# Side-chain swaps in a nanobody against a Flavobacteriaceae zinc ribbon protein

The target is a putative zinc ribbon domain-containing protein from Flavobacteriaceae, possibly a single domain of it.

Target sequence: MKPLQCQSCGMMFPKEDVGTNRDNSPNEDFCYNCFQNGEFTDHHLTLHNLEIRLLEMAKLHNEISLEEAQQIIRVLPDLKRWRMNHI

Starting nanobody (VHH): DVQLVESGGGLVQPGGSLRLSCAYSGSFFILLAVDWYRQAPGKERELVAGIRIRYLGGADSTNYADSVKGRFTISRDSAKNTVYLQMNSLKPEDTAVYYCNADVIRGEEEYDYWGQGTQVTVSS

This is the structural model for those sequences.
Amino acid sequence: MKPLQCQSCGMMFPKEDVGTNRDNSPNEDFCYNCFQNGEFTDHHLTLHNLEIRLLEMAKLHNEISLEEAQQIIRVLPDLKRWRMNHI
Amino acid sequence: DVQLVESGGGLVQPGGSLRLSCAYSGSFFILLAVDWYRQAPGKERELVAGIRIRYLGGADSTNYADSVKGRFTISRDSAKNTVYLQMNSLKPEDTAVYYCNADVIRGEEEYDYWGQGTQVTVSS
């Protein structure tokens, strides 16, 4: 089963960890940690704070490798939650 | 790649305690879960306890086989890249080789990795 990429935090996650819509149906765009009951779990999250948290997940909490955190940080601006039009 | 190293096994009397350690390391991975399994001679490998990693402020979730509930505790010390299995009130039936297993994402795929095992012997 192929993992998905969370369009908020950038983490790859297994299908079992999908976010939920308001009607409790699965939302495959976001992981459960980022999206529940049709809403982002942290409405005040910024790209800067997310980058800090990803590095902390690697350096302090050993939840991901540092190399993985750095790869995620590079792609954050292109994710659905953070995307901007530059043209 | 991901590597797992178990330690902390040994010989203990019934009613005694042991703490097993599973140290994990590697590159380019996301840790999803760590489970402890055990296998006694002539038996199938069975799940003992598991811990599922919750990112971004969530508490890790745990699960246990019925035969060890209330006696065994799985925990993670994230600062040390280590998952522990605290085994209390040990019984002869707990005698087995104990293995840790890590479920990870590497790239776009999910993999699991096994340690080499550590022997636990509960005997008078």

The site includes a strand (Met11 to Phe13), the loop after it (Pro14 to Asp17), helix residues Arg53 and Met57, and a loop from Asn62 to Ser65. Numbering is sequential along each chain, not by an antibody scheme.

All structures and effects here come from a predictive model, not from measurement. Each mutant is made from the baseline, the best design so far, and compared with it.

## 1. Leu31→Gln

Once Leu31→Gln is introduced, the predicted interaction weakens sharply. In CDR1, Leu31 makes a backbone-to-backbone hydrogen bond with target Glu63, while the mutant has no reliable pose. Glutamine keeps the same backbone atoms, so the leucine side chain may help shape the loop.

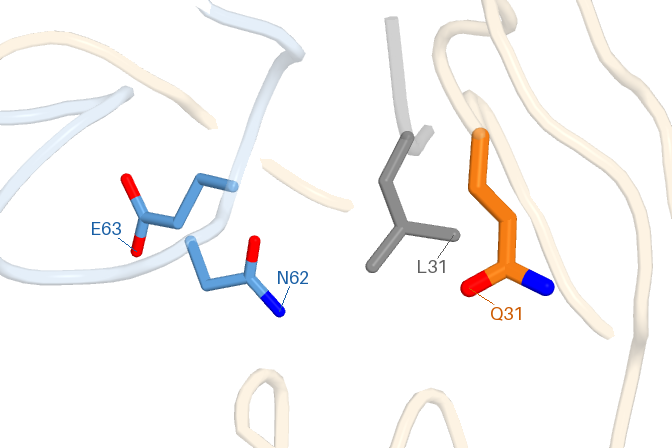
Leu31→Gln near target Asn62 and Glu63, with the old side chain gray, the new one orange and target residues blue. The close-ups each come from a single predicted structure, whose polar contacts are dashed; a bond that most other predictions lack is treated as absent in the text.

## 2. Gly26→Asp

For Gly26→Asp, the model expects binding to fall steeply. This CDR1 glycine only grazes target Ser65, yet the mutant cannot be placed with confidence. Glycine allows backbone angles that other residues resist, and the loop may need them.

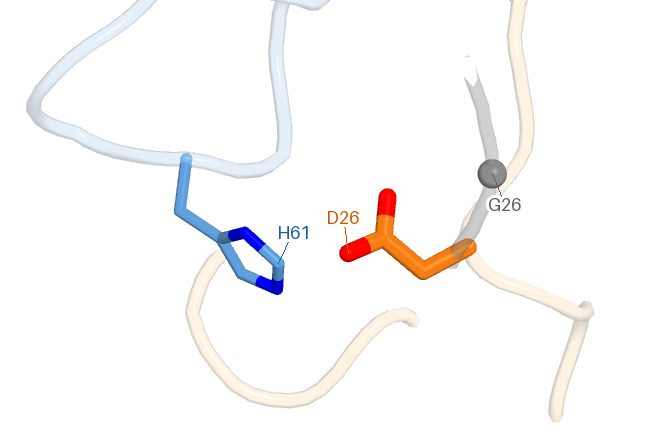
Gly26→Asp with target His61.

## 3. Phe28→Asn

The status of Phe28→Asn is a predicted affinity far below the baseline. Phe28, in CDR1, lies against target Glu67 and Gln71, and its backbone hydrogen-bonds to Ser65. No dependable pose remains, perhaps because a small amide cannot replace the ring's broad packing surface.

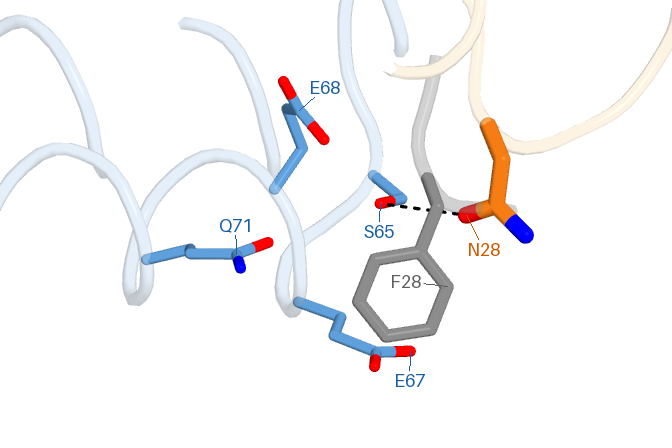
Phe28→Asn with target Ser65, Glu67, Glu68 and Gln71.

## 4. Ile105→Tyr

The Ile105→Tyr mutant is predicted to bind much less avidly than the baseline. Ile105, in CDR3, rests on a nonpolar patch of target Pro3, Met12 and Phe13. With tyrosine the pose is uncertain, suggesting that the long ring fits this patch poorly.

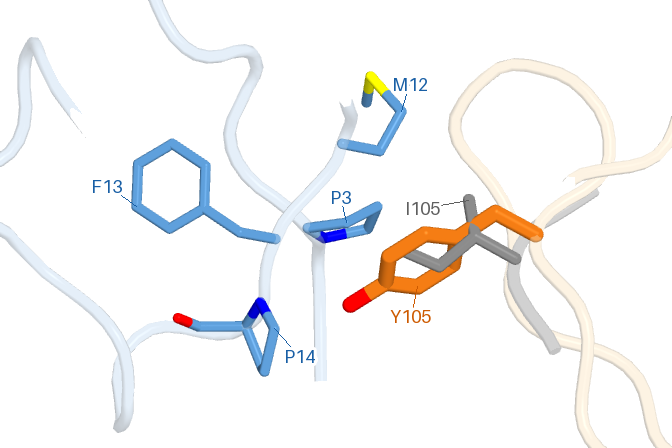
Ile105→Tyr with target Pro3, Met12, Phe13 and Pro14.

## 5. Ile30→Leu

Versus the baseline, Ile30→Leu is predicted to bind worse. Ile30, in CDR1, touches target Met11, Met12, Ile64 and Glu68, whereas leucine keeps only Met11 and Ile64. Despite new contacts elsewhere, binder Tyr24 and Phe28 lose their hydrogen bonds to target Asn62 and Ser65. The two side chains are isomers, so the branch position probably matters.

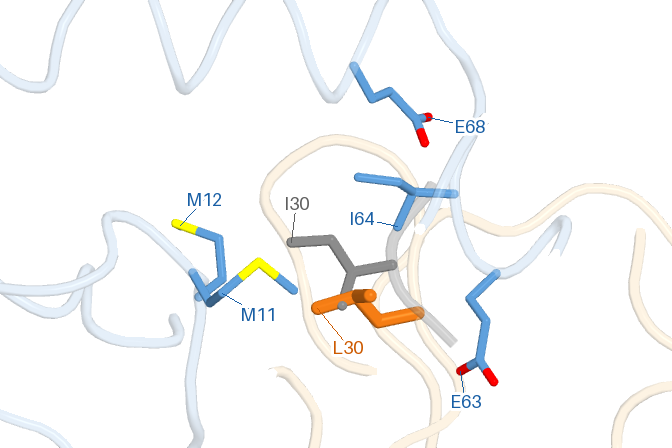
Ile30→Leu with target Met11, Met12, Glu63, Ile64 and Glu68.

## 6. Gly58→Ile/Asp103→Asn

Adding Gly58→Ile/Asp103→Asn should make predicted binding tighter. Gly58, in CDR2, has no lasting target contact, but isoleucine reaches target Asn33, which also gains a hydrogen bond from the backbone of binder Arg54. Position 103, in CDR3, has no stable contact before or after. The added packing is a plausible cause, but neither swap is tested alone. Both enter the baseline.

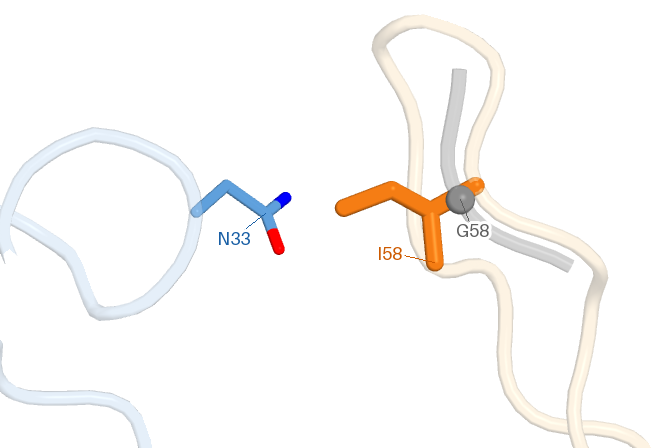
Gly58→Ile with target Asn33.

## 7. Ile105→Val

Once Ile105→Val is introduced, the modelled interaction becomes much weaker. Isoleucine's packing on target Pro3, Met12 and Phe13 gives way to an unreliable pose. Valine is just one carbon shorter, and may underfill the patch while offering nothing in return.

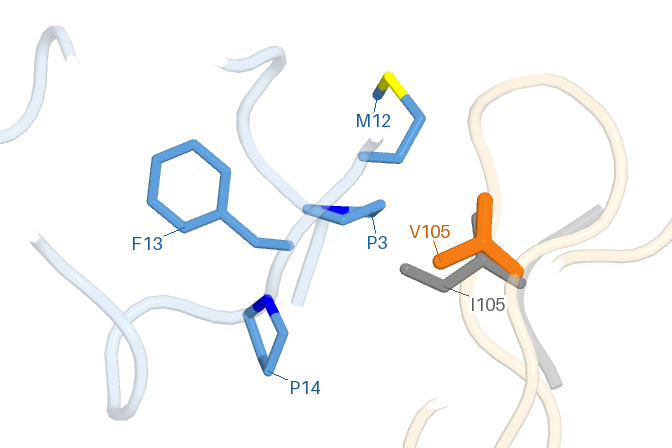
Ile105→Val with target Pro3, Met12, Phe13 and Pro14.

## 8. Gly26→Gln

For Gly26→Gln, the model expects a large drop in binding. Glycine's light touch on target Ser65 goes, and glutamine finds no regular partner. Binder Leu56 gains packing, but Tyr24 loses target Asn62 and Phe28 loses its hydrogen bond to Ser65. Glutamine is neutral, so charge alone seems unlikely to explain this position's sensitivity.

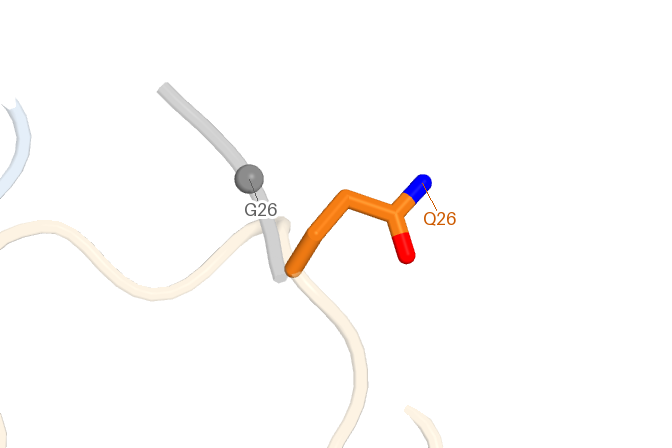
Gly26→Gln, with no target residue close enough to draw.

## 9. Leu32→Ile

The status of Leu32→Ile is a predicted affinity above the baseline. Both side chains sit against target Pro14, so this CDR1 contact does not explain the gain. In CDR2, Tyr55 leaves target Glu63 to pack and hydrogen-bond with Asn33, while Arg54 gives up its bond there. Binder Asp60 also no longer sits near the like-charged Glu63. The benefit may therefore be indirect. Ile32 joins the baseline.

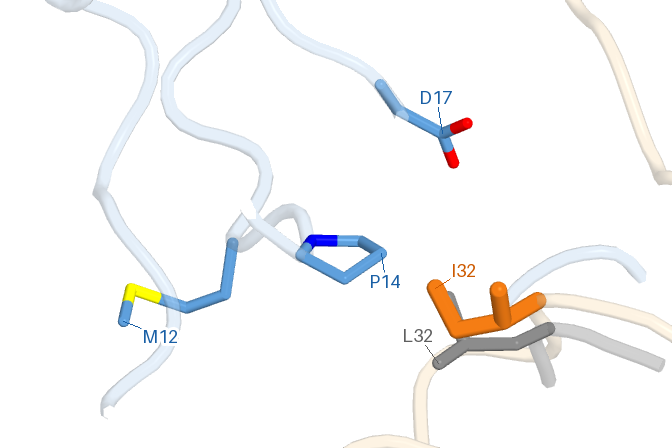
Leu32→Ile with target Met12, Pro14 and Asp17.

## 10. Gly26→Gln

The Gly26→Gln mutant, now made with Ile32 in place, is predicted to bind far less avidly than the baseline. Again the faint contact with target Ser65 disappears without replacement. Binder Tyr24 and Phe29 lose hydrogen bonds to target Asn62 and Ser65, and Ile30 comes off Ile64. This fits a role for glycine in setting the path of CDR1.

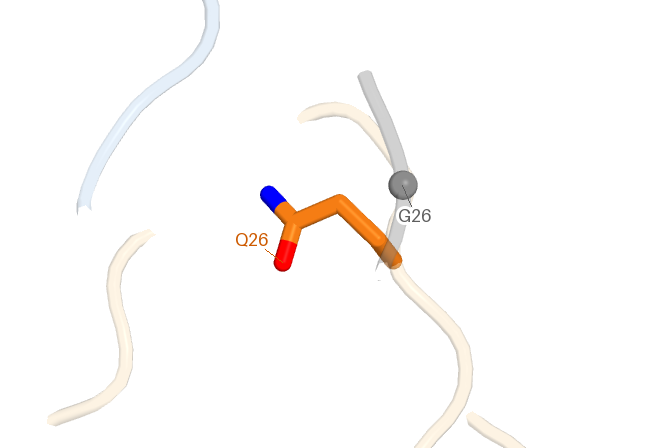
Gly26→Gln, with no target residue near enough to show.

## 11. Tyr55→Pro

Versus the baseline, Tyr55→Pro is predicted to bind much worse. Proline keeps tyrosine's packing on target Met11 and Met57 but loses all contact with Asn33, and binder Arg54 loses its salt bridge to target Asp17. Proline has neither a hydroxyl nor a backbone NH, and its rigid ring may also distort CDR2.

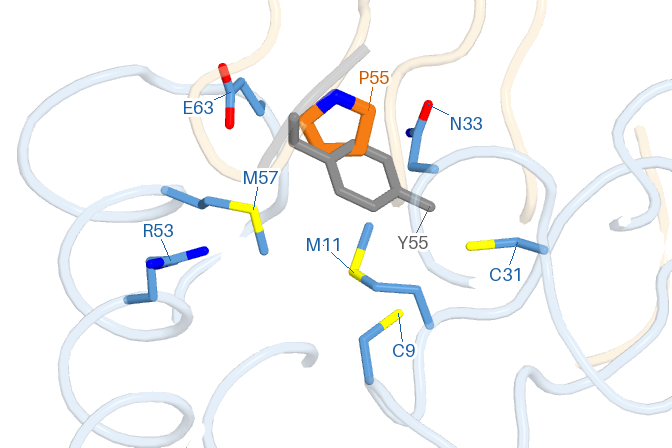
Tyr55→Pro with target residues including Met11, Asn33 and Met57.

## 12. Glu108→Arg/Glu109→Asp

Adding Glu108→Arg/Glu109→Asp should leave predicted binding about the same. Glu108, in CDR3, forms a salt bridge with target Lys2, whereas arginine only brushes Lys2, Pro3 and Met12. Position 109 goes from a glancing contact to its own salt bridge with Lys2. The handover may explain the even result, and neither swap is kept.

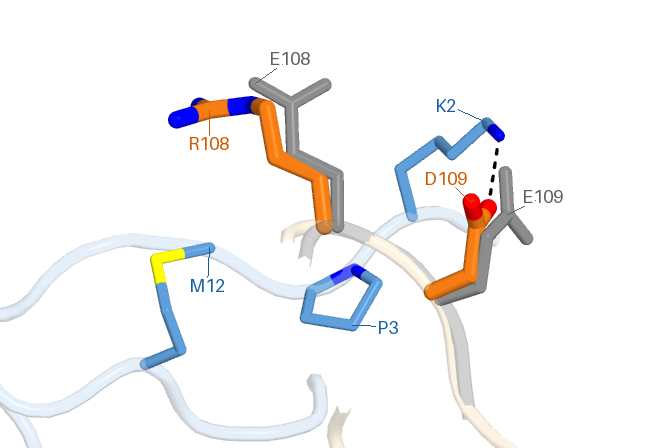
Glu108→Arg/Glu109→Asp with target Lys2, Pro3 and Met12.

## 13. Leu56→Phe

Once Leu56→Phe is introduced, the predicted interaction strengthens. Leu56, in CDR2, contacts target Cys9 and Arg53, and phenylalanine adds Cys34 and Met57. The larger ring probably fills this sulfur-rich surface better. CDR1 also rearranges: Phe28 trades target Glu67 for Asn62 and Ile64, while Tyr24 and Phe29 lose hydrogen bonds to Asn62 and Ser65. Phe56 is carried forward.

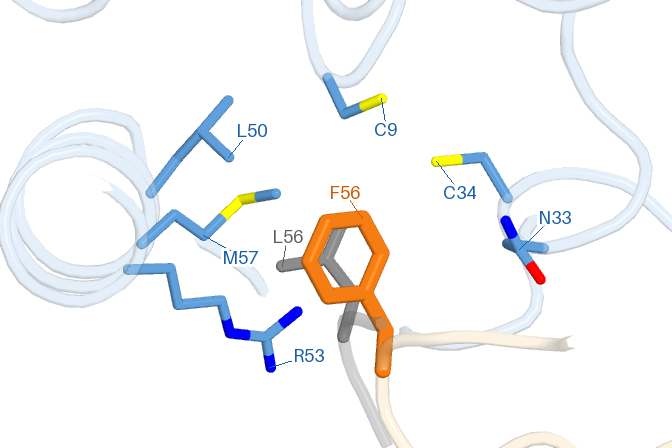
Leu56→Phe with target residues including Cys9, Cys34, Arg53 and Met57.

## 14. Arg52→Met

For Arg52→Met, the model expects binding to fall substantially. Arg52, in CDR2, forms a salt bridge with target Asp17, which uncharged methionine hardly reaches. Binder Phe28 and Phe29 also lose backbone hydrogen bonds to target Asn62 and Glu63, so the charge pair may help anchor the wider interface.

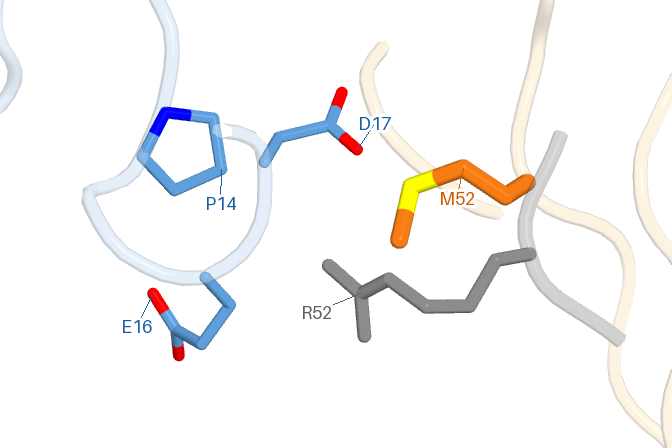
Arg52→Met with target Pro14, Glu16 and Asp17.

## 15. Arg52→Tyr

The status of Arg52→Tyr is a predicted affinity greatly reduced from the baseline. Tyrosine lies against target Asp17 but cannot form the salt bridge. The pose shifts, and binder Phe28 leaves target Asn62 and Ile64 for Glu67. Taken with the methionine mutant, this suggests that packing cannot replace the positive charge.

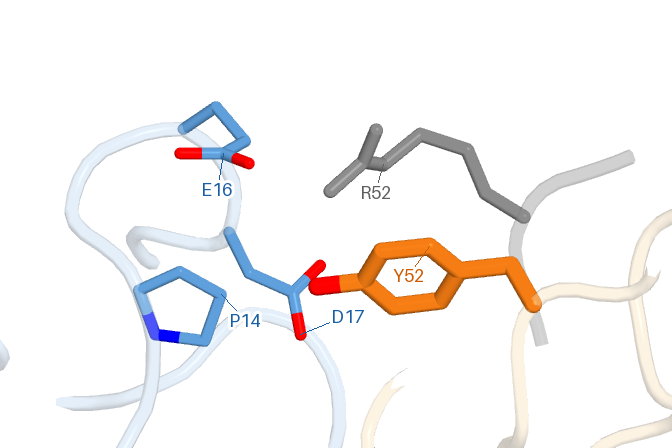
Arg52→Tyr with target Pro14, Glu16 and Asp17.

## 16. Phe29→Tyr

The Phe29→Tyr mutant is expected to bind about as well as the baseline. Either residue makes the same backbone hydrogen bond from CDR1 to target Glu63, and the added hydroxyl finds no target partner. Phe29 stays.

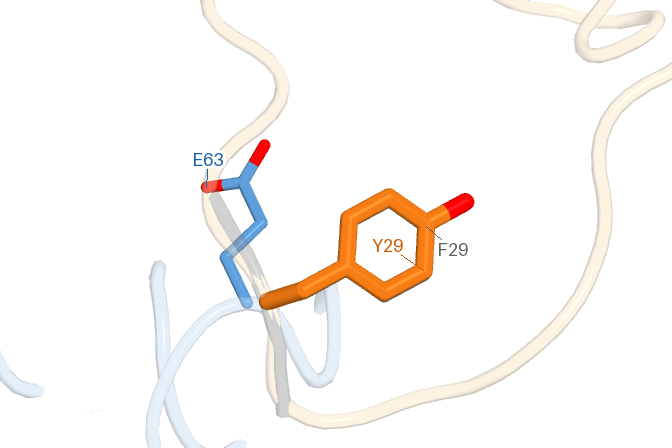
Phe29→Tyr with target Glu63.

## 17. Ile105→Thr

Versus the baseline, Ile105→Thr is predicted to bind worse. Threonine keeps target Pro3 and Met12, loses Phe13, and adds a hydrogen bond to the Met12 backbone. That bond may explain why it costs less than the similarly sized valine, although the two are made on different baselines.

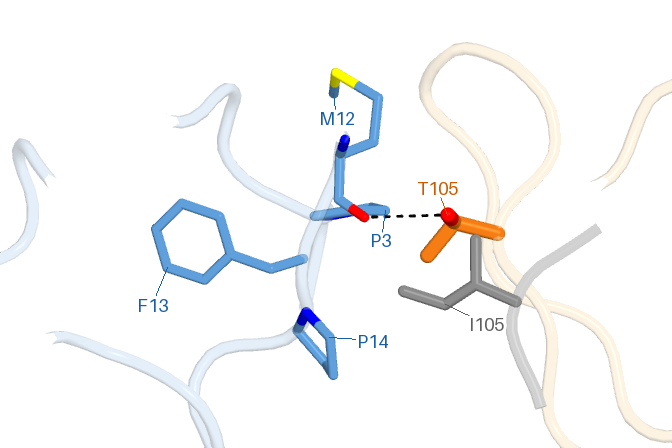
Ile105→Thr with target Pro3, Met12, Phe13 and Pro14.

## 18. Gly107→Tyr

Adding Gly107→Tyr should make predicted binding weaker. This CDR3 glycine skims target Met12 and Glu68, and tyrosine makes no consistent contact. Binder Phe28 also moves from target Asn62 and Ile64 toward Ser65 and Glu67. The local contacts give no clear reason for the loss.

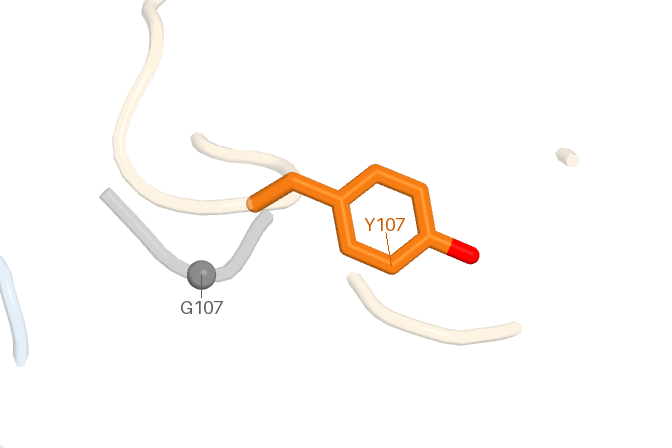
Gly107→Tyr, with the old binder laid onto the new pose and no target residue close enough to draw.

## The final design

The best design is mutant 13, carrying Leu32→Ile/Leu56→Phe/Gly58→Ile/Asp103→Asn. It is predicted to bind far better than the starting nanobody, with a confidently modelled interface.

Final sequence: DVQLVESGGGLVQPGGSLRLSCAYSGSFFILIAVDWYRQAPGKERELVAGIRIRYFGIADSTNYADSVKGRFTISRDSAKNTVYLQMNSLKPEDTAVYYCNANVIRGEEEYDYWGQGTQVTVSS

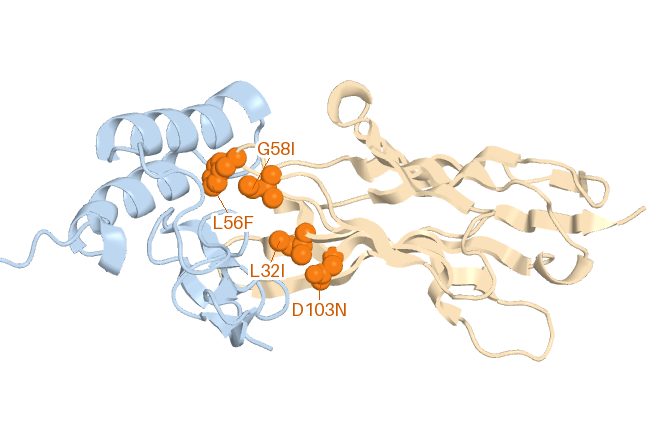
The whole final complex, with the target pale blue, the binder pale orange and side chains that differ from the start as orange spheres.

## What this target wants from a binder

The predictions favor closely fitted nonpolar side chains. Isoleucine is preferred at binder position 105 for target Pro3, Met12 and Phe13, at 30 for Met11 and Ile64, and at 32 for Pro14. Phenylalanine suits position 56, against target Cys9, Cys34, Arg53 and Met57. Binder Ile58 extends the interface to target Tyr32, Asn33 and Thr41, though its benefit is not separated from that of Asn103.

Among polar contacts, they favor a positive charge at binder position 52, where arginine pairs with target Asp17, and Tyr55 hydrogen-bonding to target Asn33. In CDR1, the backbones of Phe28 and Phe29 bond to target Asn62 and Glu63, with Gly26 and Leu31 probably supporting the loop. Position 29 accepts either phenylalanine or tyrosine, and 108 and 109 tolerate the paired swap tested.

The predictions argue against replacing binder Gly26, putting polar amides at 28 or 31, removing the charge at 52, placing proline at 55, enlarging or shrinking Ile105, and adding a bulky ring at 107.